# Fitting an antibody to an antitoxin domain

The target is an antitoxin Xre/MbcA/ParS-like toxin-binding domain-containing protein from Cyclobacteriaceae, and the binder is an antibody Fv. All structures and binding outcomes here are computed, and none has been tested experimentally.

Target: MKNYSEKFETLTKDKFQNIMEEPMDIYLVANQGLAASFLSKFKEAFSLGLSQIAAILSSSEPTLYRRIKENKSLPKQEAIKLLEATDMFFHGEEVIGSKENFFKWMELPNTALGGLTPMEVISYPEGISKVRDLLHRIEYGVYS

Starting design: VH: DVQLQESGPSLVKPSQTLSLTCSVTGDSITSKYWSWIRKFPGNRLEYMGYVANDGGTGYNPSLKSRISITRDTSKNQYYLDLNSVTTEDTATYYCANQPFDYWGQGTLVTVSA VL: DIVLTQSPATLSVTPGNSVSLSCRASQSVYQLLHWYQQKSHESPRLLIKAVFILQSGIPSRFSGSGSGTDFTLSINSVETEDFGMYFCQQVNSQPLTFGGGTKLEIK

In silico complex, binder last:
Amino acid sequence: MKNYSEKFETLTKDKFQNIMEEPMDIYLVANQGLAASFLSKFKEAFSLGLSQIAAILSSSEPTLYRRIKENKSLPKQEAIKLLEATDMFFHGEEVIGSKENFFKWMELPNTALGGLTPMEVISYPEGISKVRDLLHRIEYGVYS
Amino acid sequence: DVQLQESGPSLVKPSQTLSLTCSVTGDSITSKYWSWIRKFPGNRLEYMGYVANDGGTGYNPSLKSRISITRDTSKNQYYLDLNSVTTEDTATYYCANQPFDYWGQGTLVTVSA
Amino acid sequence: DIVLTQSPATLSVTPGNSVSLSCRASQSVYQLLHWYQQKSHESPRLLIKAVFILQSGIPSRFSGSGSGTDFTLSINSVETEDFGMYFCQQVNSQPLTFGGGTKLEIK
């Protein structure tokens, strides 16, 4: 996993220095507790609708709205997936060249994904991993 | 901003080793994959190989017995060695990152007696 | 190795006209195909990533289409600065390969 600690800290206004250097760092952050206010920061940073975020997390808009209002720690599974999505989005922005171009690409049907868009795929099990693999092929042009 | 610059000899004799350096500024060579590409007379481009962010390498099978790509992380440079060259290795040699959005200026290497 | 066949080899055009350049792959490369421009005495310049993604600083008159084995680079209303070589490149399988190029020249 590429280290995006500085971008992540800018997004969250929290200190995540050295926490996001290893794949296990996501699990450590989720286990310590990720405040539900991160949902609002994620939504703003990536210009996503709450319904899209609900799909990514296998949740619902009412549930996410309540979590934001109460501002407690997110359930561990939701926190992990949200952090994995954030990490993948930072990687995708770098690979594609800009945030704007990355999200255009995320909305395009992709034959390597069976005709689904990357945005659709990330709501499925293992979907973030599949999109990360596709970005790797675009970036490096190597067999995994 | 990332910049790449090739350096090395412009003339190499047949059977010798062609050795080139790519100097990288604006990024660490441990953060990306870095490659060598060459362009023959007649405008044919050939991907030669890469060195990965972890130092692993992959080479075009057409060159595998002759090519070596190495790096020096302290100098932020990576290198091409092509052994046993012939006049058919005359080309312009480029260094580039992957995914190929930054390229060096290229250096013409002529293999001639 | 995946062979990319570009056609035509040379395309003569009067500025202001539109053109399409073809790249055909010997097997599916999905959407893992890039387009480059190379002018005389310059390095290749990445125009389009992954068939569709126009790179920053590239004029909107350039666009890409296709998937699988058949790909097209389109230039709407060619300008004098557009003349030069155009290459496609597949990044689906190692070794990465380039097409033979299309020379775009003034008629």

H: and L: mark the antibody's heavy and light chains, each numbered sequentially. Residues without a prefix belong to the target.

At the start, H:Y33, H:Q98 and H:P99 meet E139 and Y140, while H:K32 forms a salt bridge with E94. CDR-L1 lies along the P109–A112 loop and the helix carrying R137 and I138, and CDR-L2 touches N101, W105 and L108. Each mutant is compared with the reference, the best design so far.

## The light chain around R137

What does L to F at position L:32, in CDR-L1, do?

Prediction: The modelled interface improves. Leucine rests against R137 and I138, while phenylalanine also reaches A112 and L134. The broader ring probably covers this largely nonpolar patch more fully. This mutant becomes the reference.

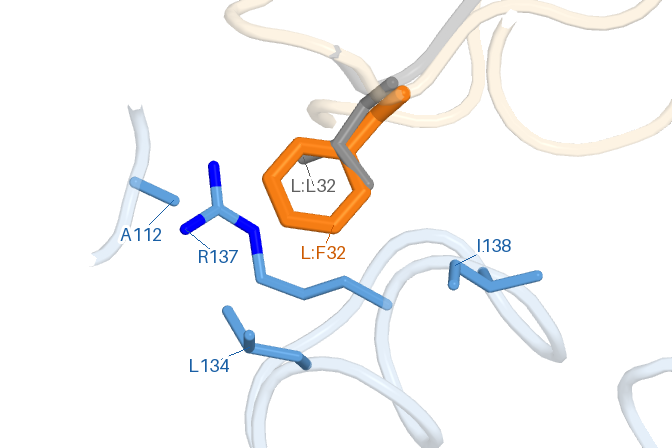
L to F at L:32 beside A112, L134, R137 and I138, with the old side chain gray, the new one orange and target residues blue. Throughout, dashed lines are the polar contacts of just the one model drawn; the text counts only contacts that most of the models share.

What about S to A at position H:31 (CDR-H1) with N to I at position L:92 (CDR-L3)?

Prediction: The mutant ranks far lower. Neither residue at H:31 makes a steady contact here. Isoleucine at L:92 keeps the backbone hydrogen bond to R137 but trades asparagine's side-chain bond for packing. Losing that polar partner is a plausible cause, though the substitutions are not tested separately.

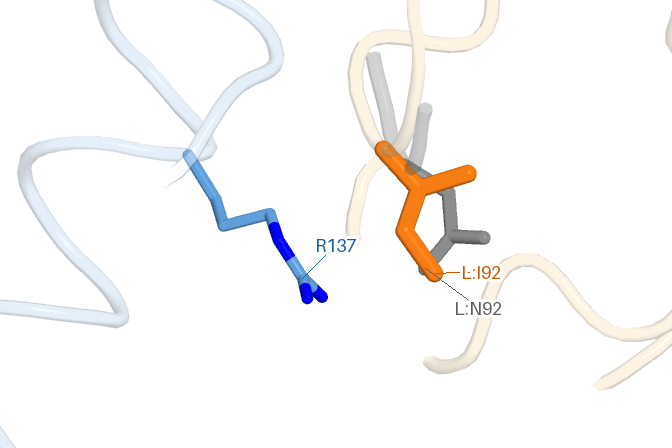
N to I at L:92, next to R137.

## CDR-H3 and the E139–Y140 segment

How does F to A at position H:100, in CDR-H3, fare?

Prediction: It underperforms in silico. Phenylalanine only grazes E139, and alanine has no steady contact. Elsewhere, L:H34 gains a hydrogen bond to the I138 backbone and L:Q94 loses its packing against V142. The ring may matter more for supporting nearby loops than for touching the target.

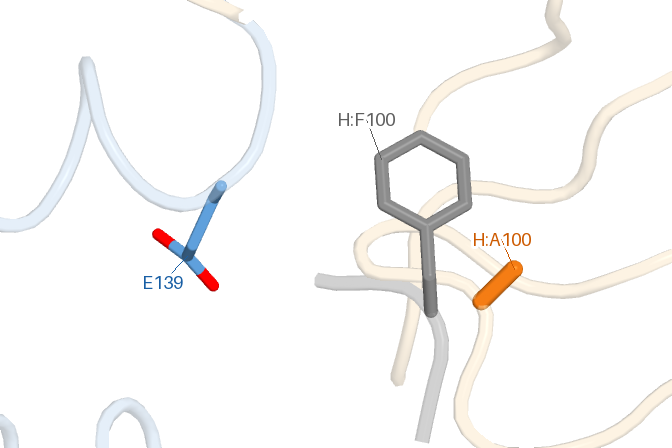
F to A at H:100, near E139.

What follows from Y to M at position H:33 (CDR-H1) with Q to D at position H:98 (CDR-H3)?

Prediction: The modelled interface deteriorates sharply. In the reference, both residues lie against Y140, and glutamine hydrogen-bonds to the E139 and Y140 backbone. The mutant cannot be placed reliably, so its contacts are unknown. Losing the aromatic ring could hurt, as could putting a shorter, acidic side chain near E139.

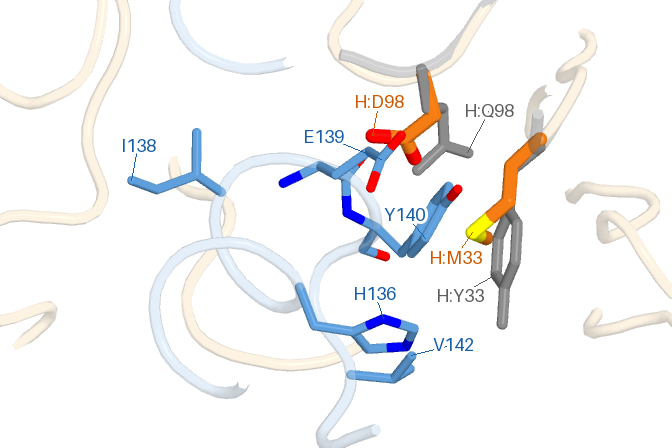
Q to D at H:98 and Y to M at H:33, laid onto the earlier design's pose with H136, I138, E139, Y140 and V142.

And Q to H at position H:98 with V to D at position L:91, in CDR-L3?

Prediction: Predicted binding is greatly reduced, again without a dependable pose. Histidine may not reproduce glutamine's bonds to the target backbone, and aspartate puts a charge where valine packs against nonpolar I138. Either could be responsible.

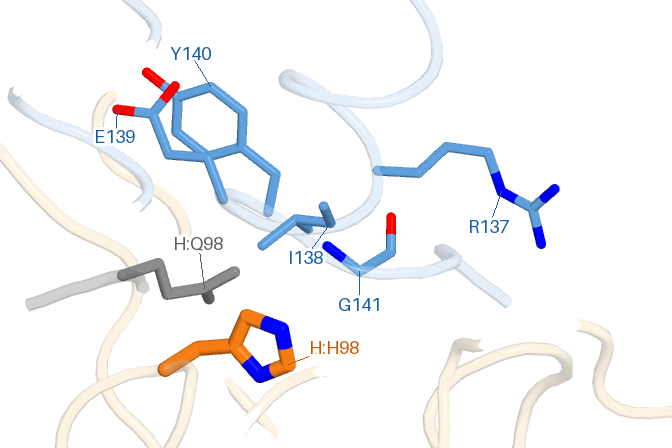
Q to H at H:98, with R137, I138, E139, Y140 and G141.

What happens with P to W at position H:99, in CDR-H3?

Prediction: This mutant ranks far lower. Proline nestles against V95 and E139, whereas the tryptophan model settles on no trustworthy arrangement. The large ring may not fit, and the loop also loses proline's backbone constraint.

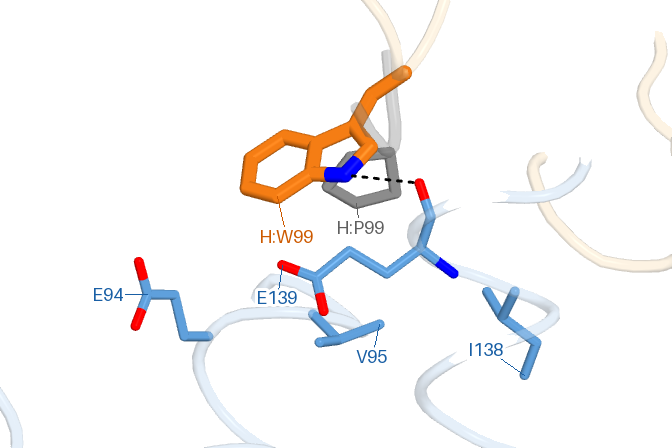
P to W at H:99, among E94, V95, I138 and E139.

How about P to L at position H:99 with Q to D at position L:31, in CDR-L1?

Prediction: The pair underperforms badly in silico. Leucine still touches V95 and E139, although it cannot stiffen the loop as proline does. Glutamine at L:31 hydrogen-bonds to N110 and the P109 backbone, while the shorter aspartate merely brushes P109–T111. Lost reach, lost rigidity or both may explain the drop.

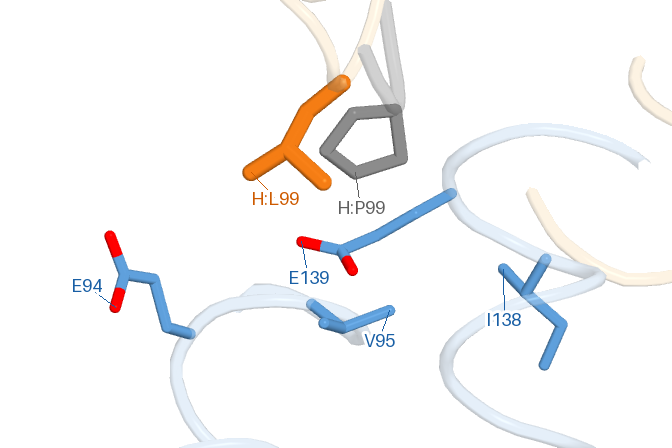
P to L at H:99, with E94, V95, I138 and E139.

## CDR-L1 beside A112

What is the effect of Y to N at position L:30?

Prediction: Predicted binding is reduced. Asparagine keeps tyrosine's contact with A112 and adds a hydrogen bond to T111, and L:I53 gains contact with I96. The contacts alone do not explain the loss, but a broad ring may cover this loop better than a small amide.

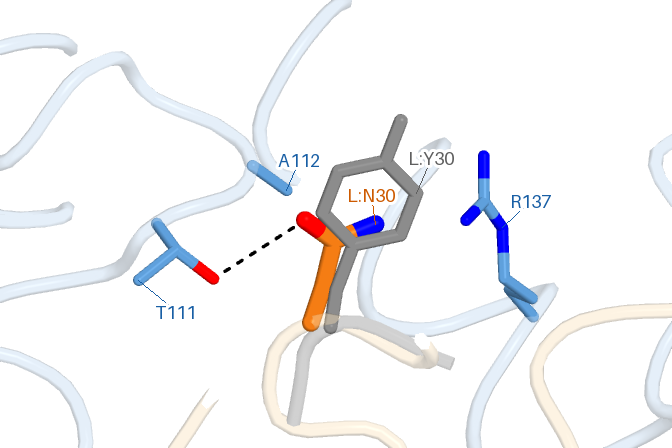
Y to N at L:30, near T111, A112 and R137.

What of Y to F at position L:30 with F to V at position L:32?

Prediction: Predicted binding is essentially unchanged, and the reference stays. Phenylalanine at L:30 still meets A112, suggesting the hydroxyl is dispensable. Valine keeps R137 and I138 but gives up A112 and L134, while L:Q31 gains a hydrogen bond to the T111 backbone. Gains and losses may cancel, so a ring at L:32 is not the only workable option.

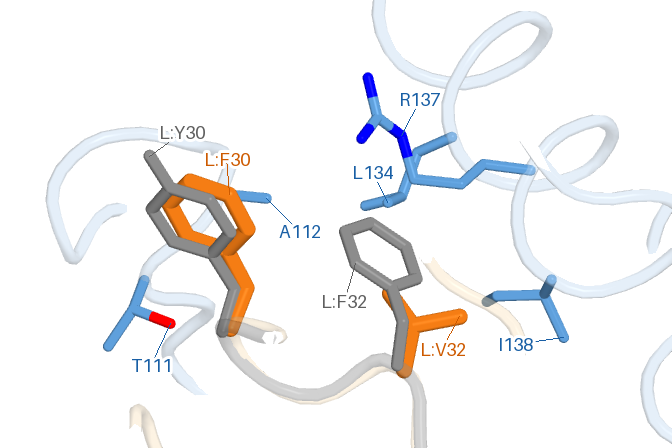
F to V at L:32 and Y to F at L:30, with T111, A112, L134, R137 and I138.

## The surfaces near V95 and L108

Where does D to Y at position H:101, in CDR-H3, lead?

Prediction: The mutant ranks far lower. Aspartate has no steady target contact, whereas tyrosine hydrogen-bonds to the V95 backbone. L:H34 also gains a bond to the I138 backbone, and L:I53 reaches I96. These gains do not account for the result; perhaps aspartate helps maintain the shape of CDR-H3.

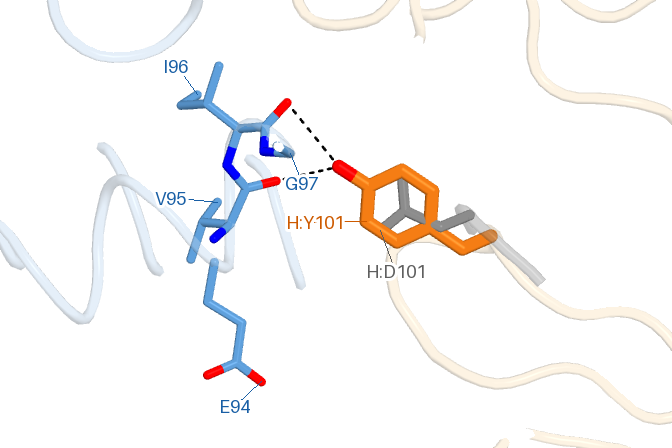
D to Y at H:101, beside E94, V95, I96 and G97.

What does F to A at position L:52, in CDR-L2, change?

Prediction: The modelled interface deteriorates. Phenylalanine lies against L108, which alanine no longer reaches, and L:Q94 loses its packing against V142. Uncovering the hydrophobic leucine is a likely cost.

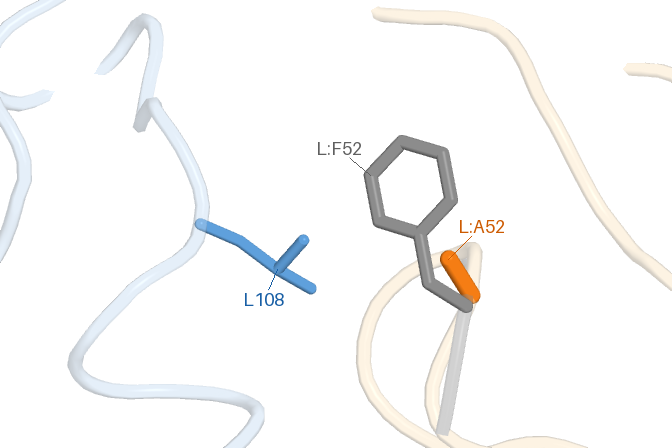
F to A at L:52, opposite L108.

## The T111 loop and the heavy-chain CDRs

How do G to A at position H:58 (CDR-H2) and Q to E at position L:31 fare together?

Prediction: The mutant outperforms the reference in silico and replaces it. Alanine's methyl group meets Y143, where glycine has no steady contact, and H:Y50 now rests against Y140. Glutamate shifts L:31 from P109 and N110 to T111, packing against it and hydrogen-bonding to its side chain and backbone. A carboxylate suits those donors and, unlike aspartate, glutamate keeps glutamine's length. Either substitution, or both, may supply the gain.

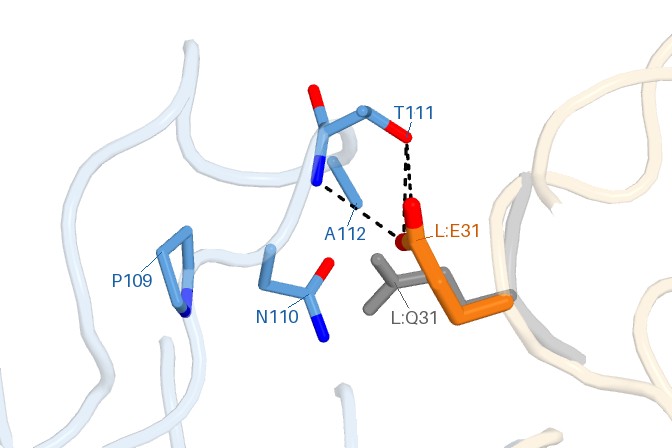
Q to E at L:31, along P109, N110, T111 and A112.

What comes of Y to H at position H:33 with Y to N at position L:30?

Prediction: The pair ranks lower than the new reference. Histidine keeps tyrosine's Y140 contact and adds E139. Asparagine swaps packing against T111 and A112 for a hydrogen bond to T111. Its earlier result alone makes it a suspect, leaving histidine's effect unclear.

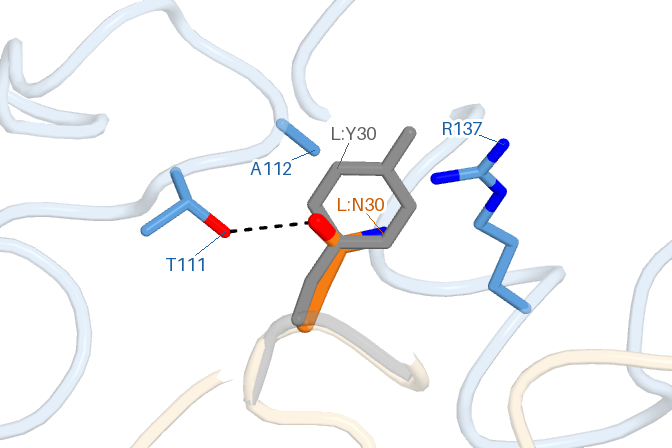
Y to N at L:30, with T111, A112 and R137.

And S to R at position H:31 with P to L at position H:99?

Prediction: Predicted binding is strongly reduced. The backbone hydrogen bond from H:31 to K2, present in this reference, disappears, and arginine finds no steady partner. Leucine contacts V95 and E139 in place of proline's V95 and I138. H:Q98 moves from the backbone of E139 to its side chain, and L:V91 gains a backbone bond with G141, while H:Y50 loses Y140 and L:I53 loses K104. Every mutant lacking this proline fares poorly, though leucine is never tested alone.

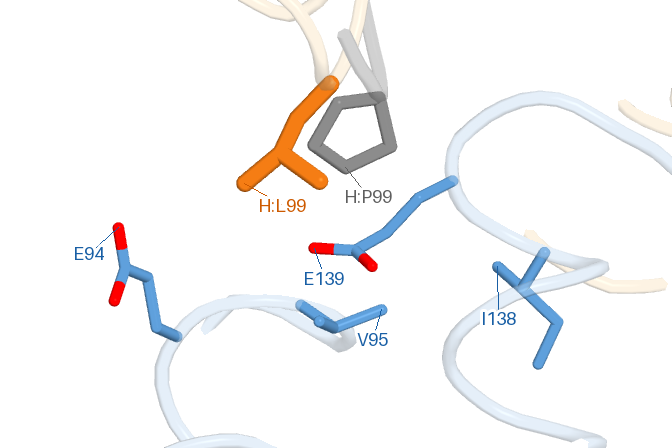
P to L at H:99, near E94, V95, I138 and E139.

## What this target wants

The best design carries L to F at position L:32, G to A at position H:58 and Q to E at position L:31. It ranks far higher than the start, with moderate confidence in its predicted interface.

Final design: VH: DVQLQESGPSLVKPSQTLSLTCSVTGDSITSKYWSWIRKFPGNRLEYMGYVANDGGTAYNPSLKSRISITRDTSKNQYYLDLNSVTTEDTATYYCANQPFDYWGQGTLVTVSA VL: DIVLTQSPATLSVTPGNSVSLSCRASQSVYEFLHWYQQKSHESPRLLIKAVFILQSGIPSRFSGSGSGTDFTLSINSVETEDFGMYFCQQVNSQPLTFGGGTKLEIK

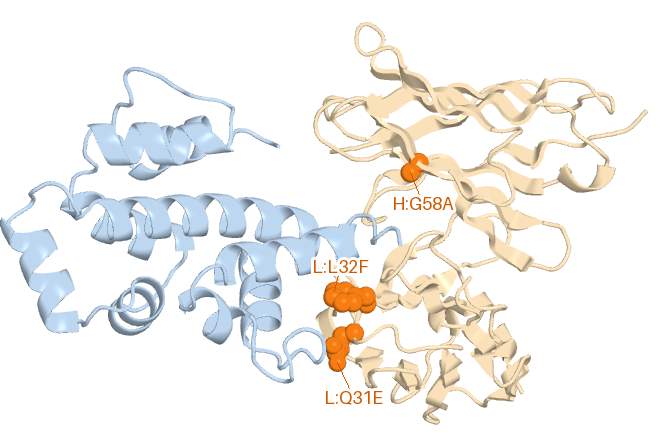
The final complex, with the target pale blue, the binder pale orange and side chains that differ from the start as orange spheres.

The predictions favor nonpolar cover from the light chain: an aromatic ring at L:30 over A112, phenylalanine at L:52 against L108, and a hydrophobic side chain at L:32 against R137 and I138, where phenylalanine outranks leucine. In CDR-H3 they favor keeping H:P99, H:F100 and H:D101, even though the latter two make little direct contact.

Evidence from paired substitutions is less certain. It supports a long hydrogen-bonding side chain at L:31, asparagine at L:92 for R137, valine at L:91 for I138, and alanine at H:58 for Y143. It also supports keeping H:Y33 and H:Q98 along E139–Y140.

The models argue against bulky replacements at H:99 or H:101, shrinking the rings at L:30, L:52 or H:100, and probably aspartate at L:31, L:91 or H:98. An extra hydrogen bond does not by itself mean better predicted binding, especially when it costs an aromatic ring or alters CDR-H3.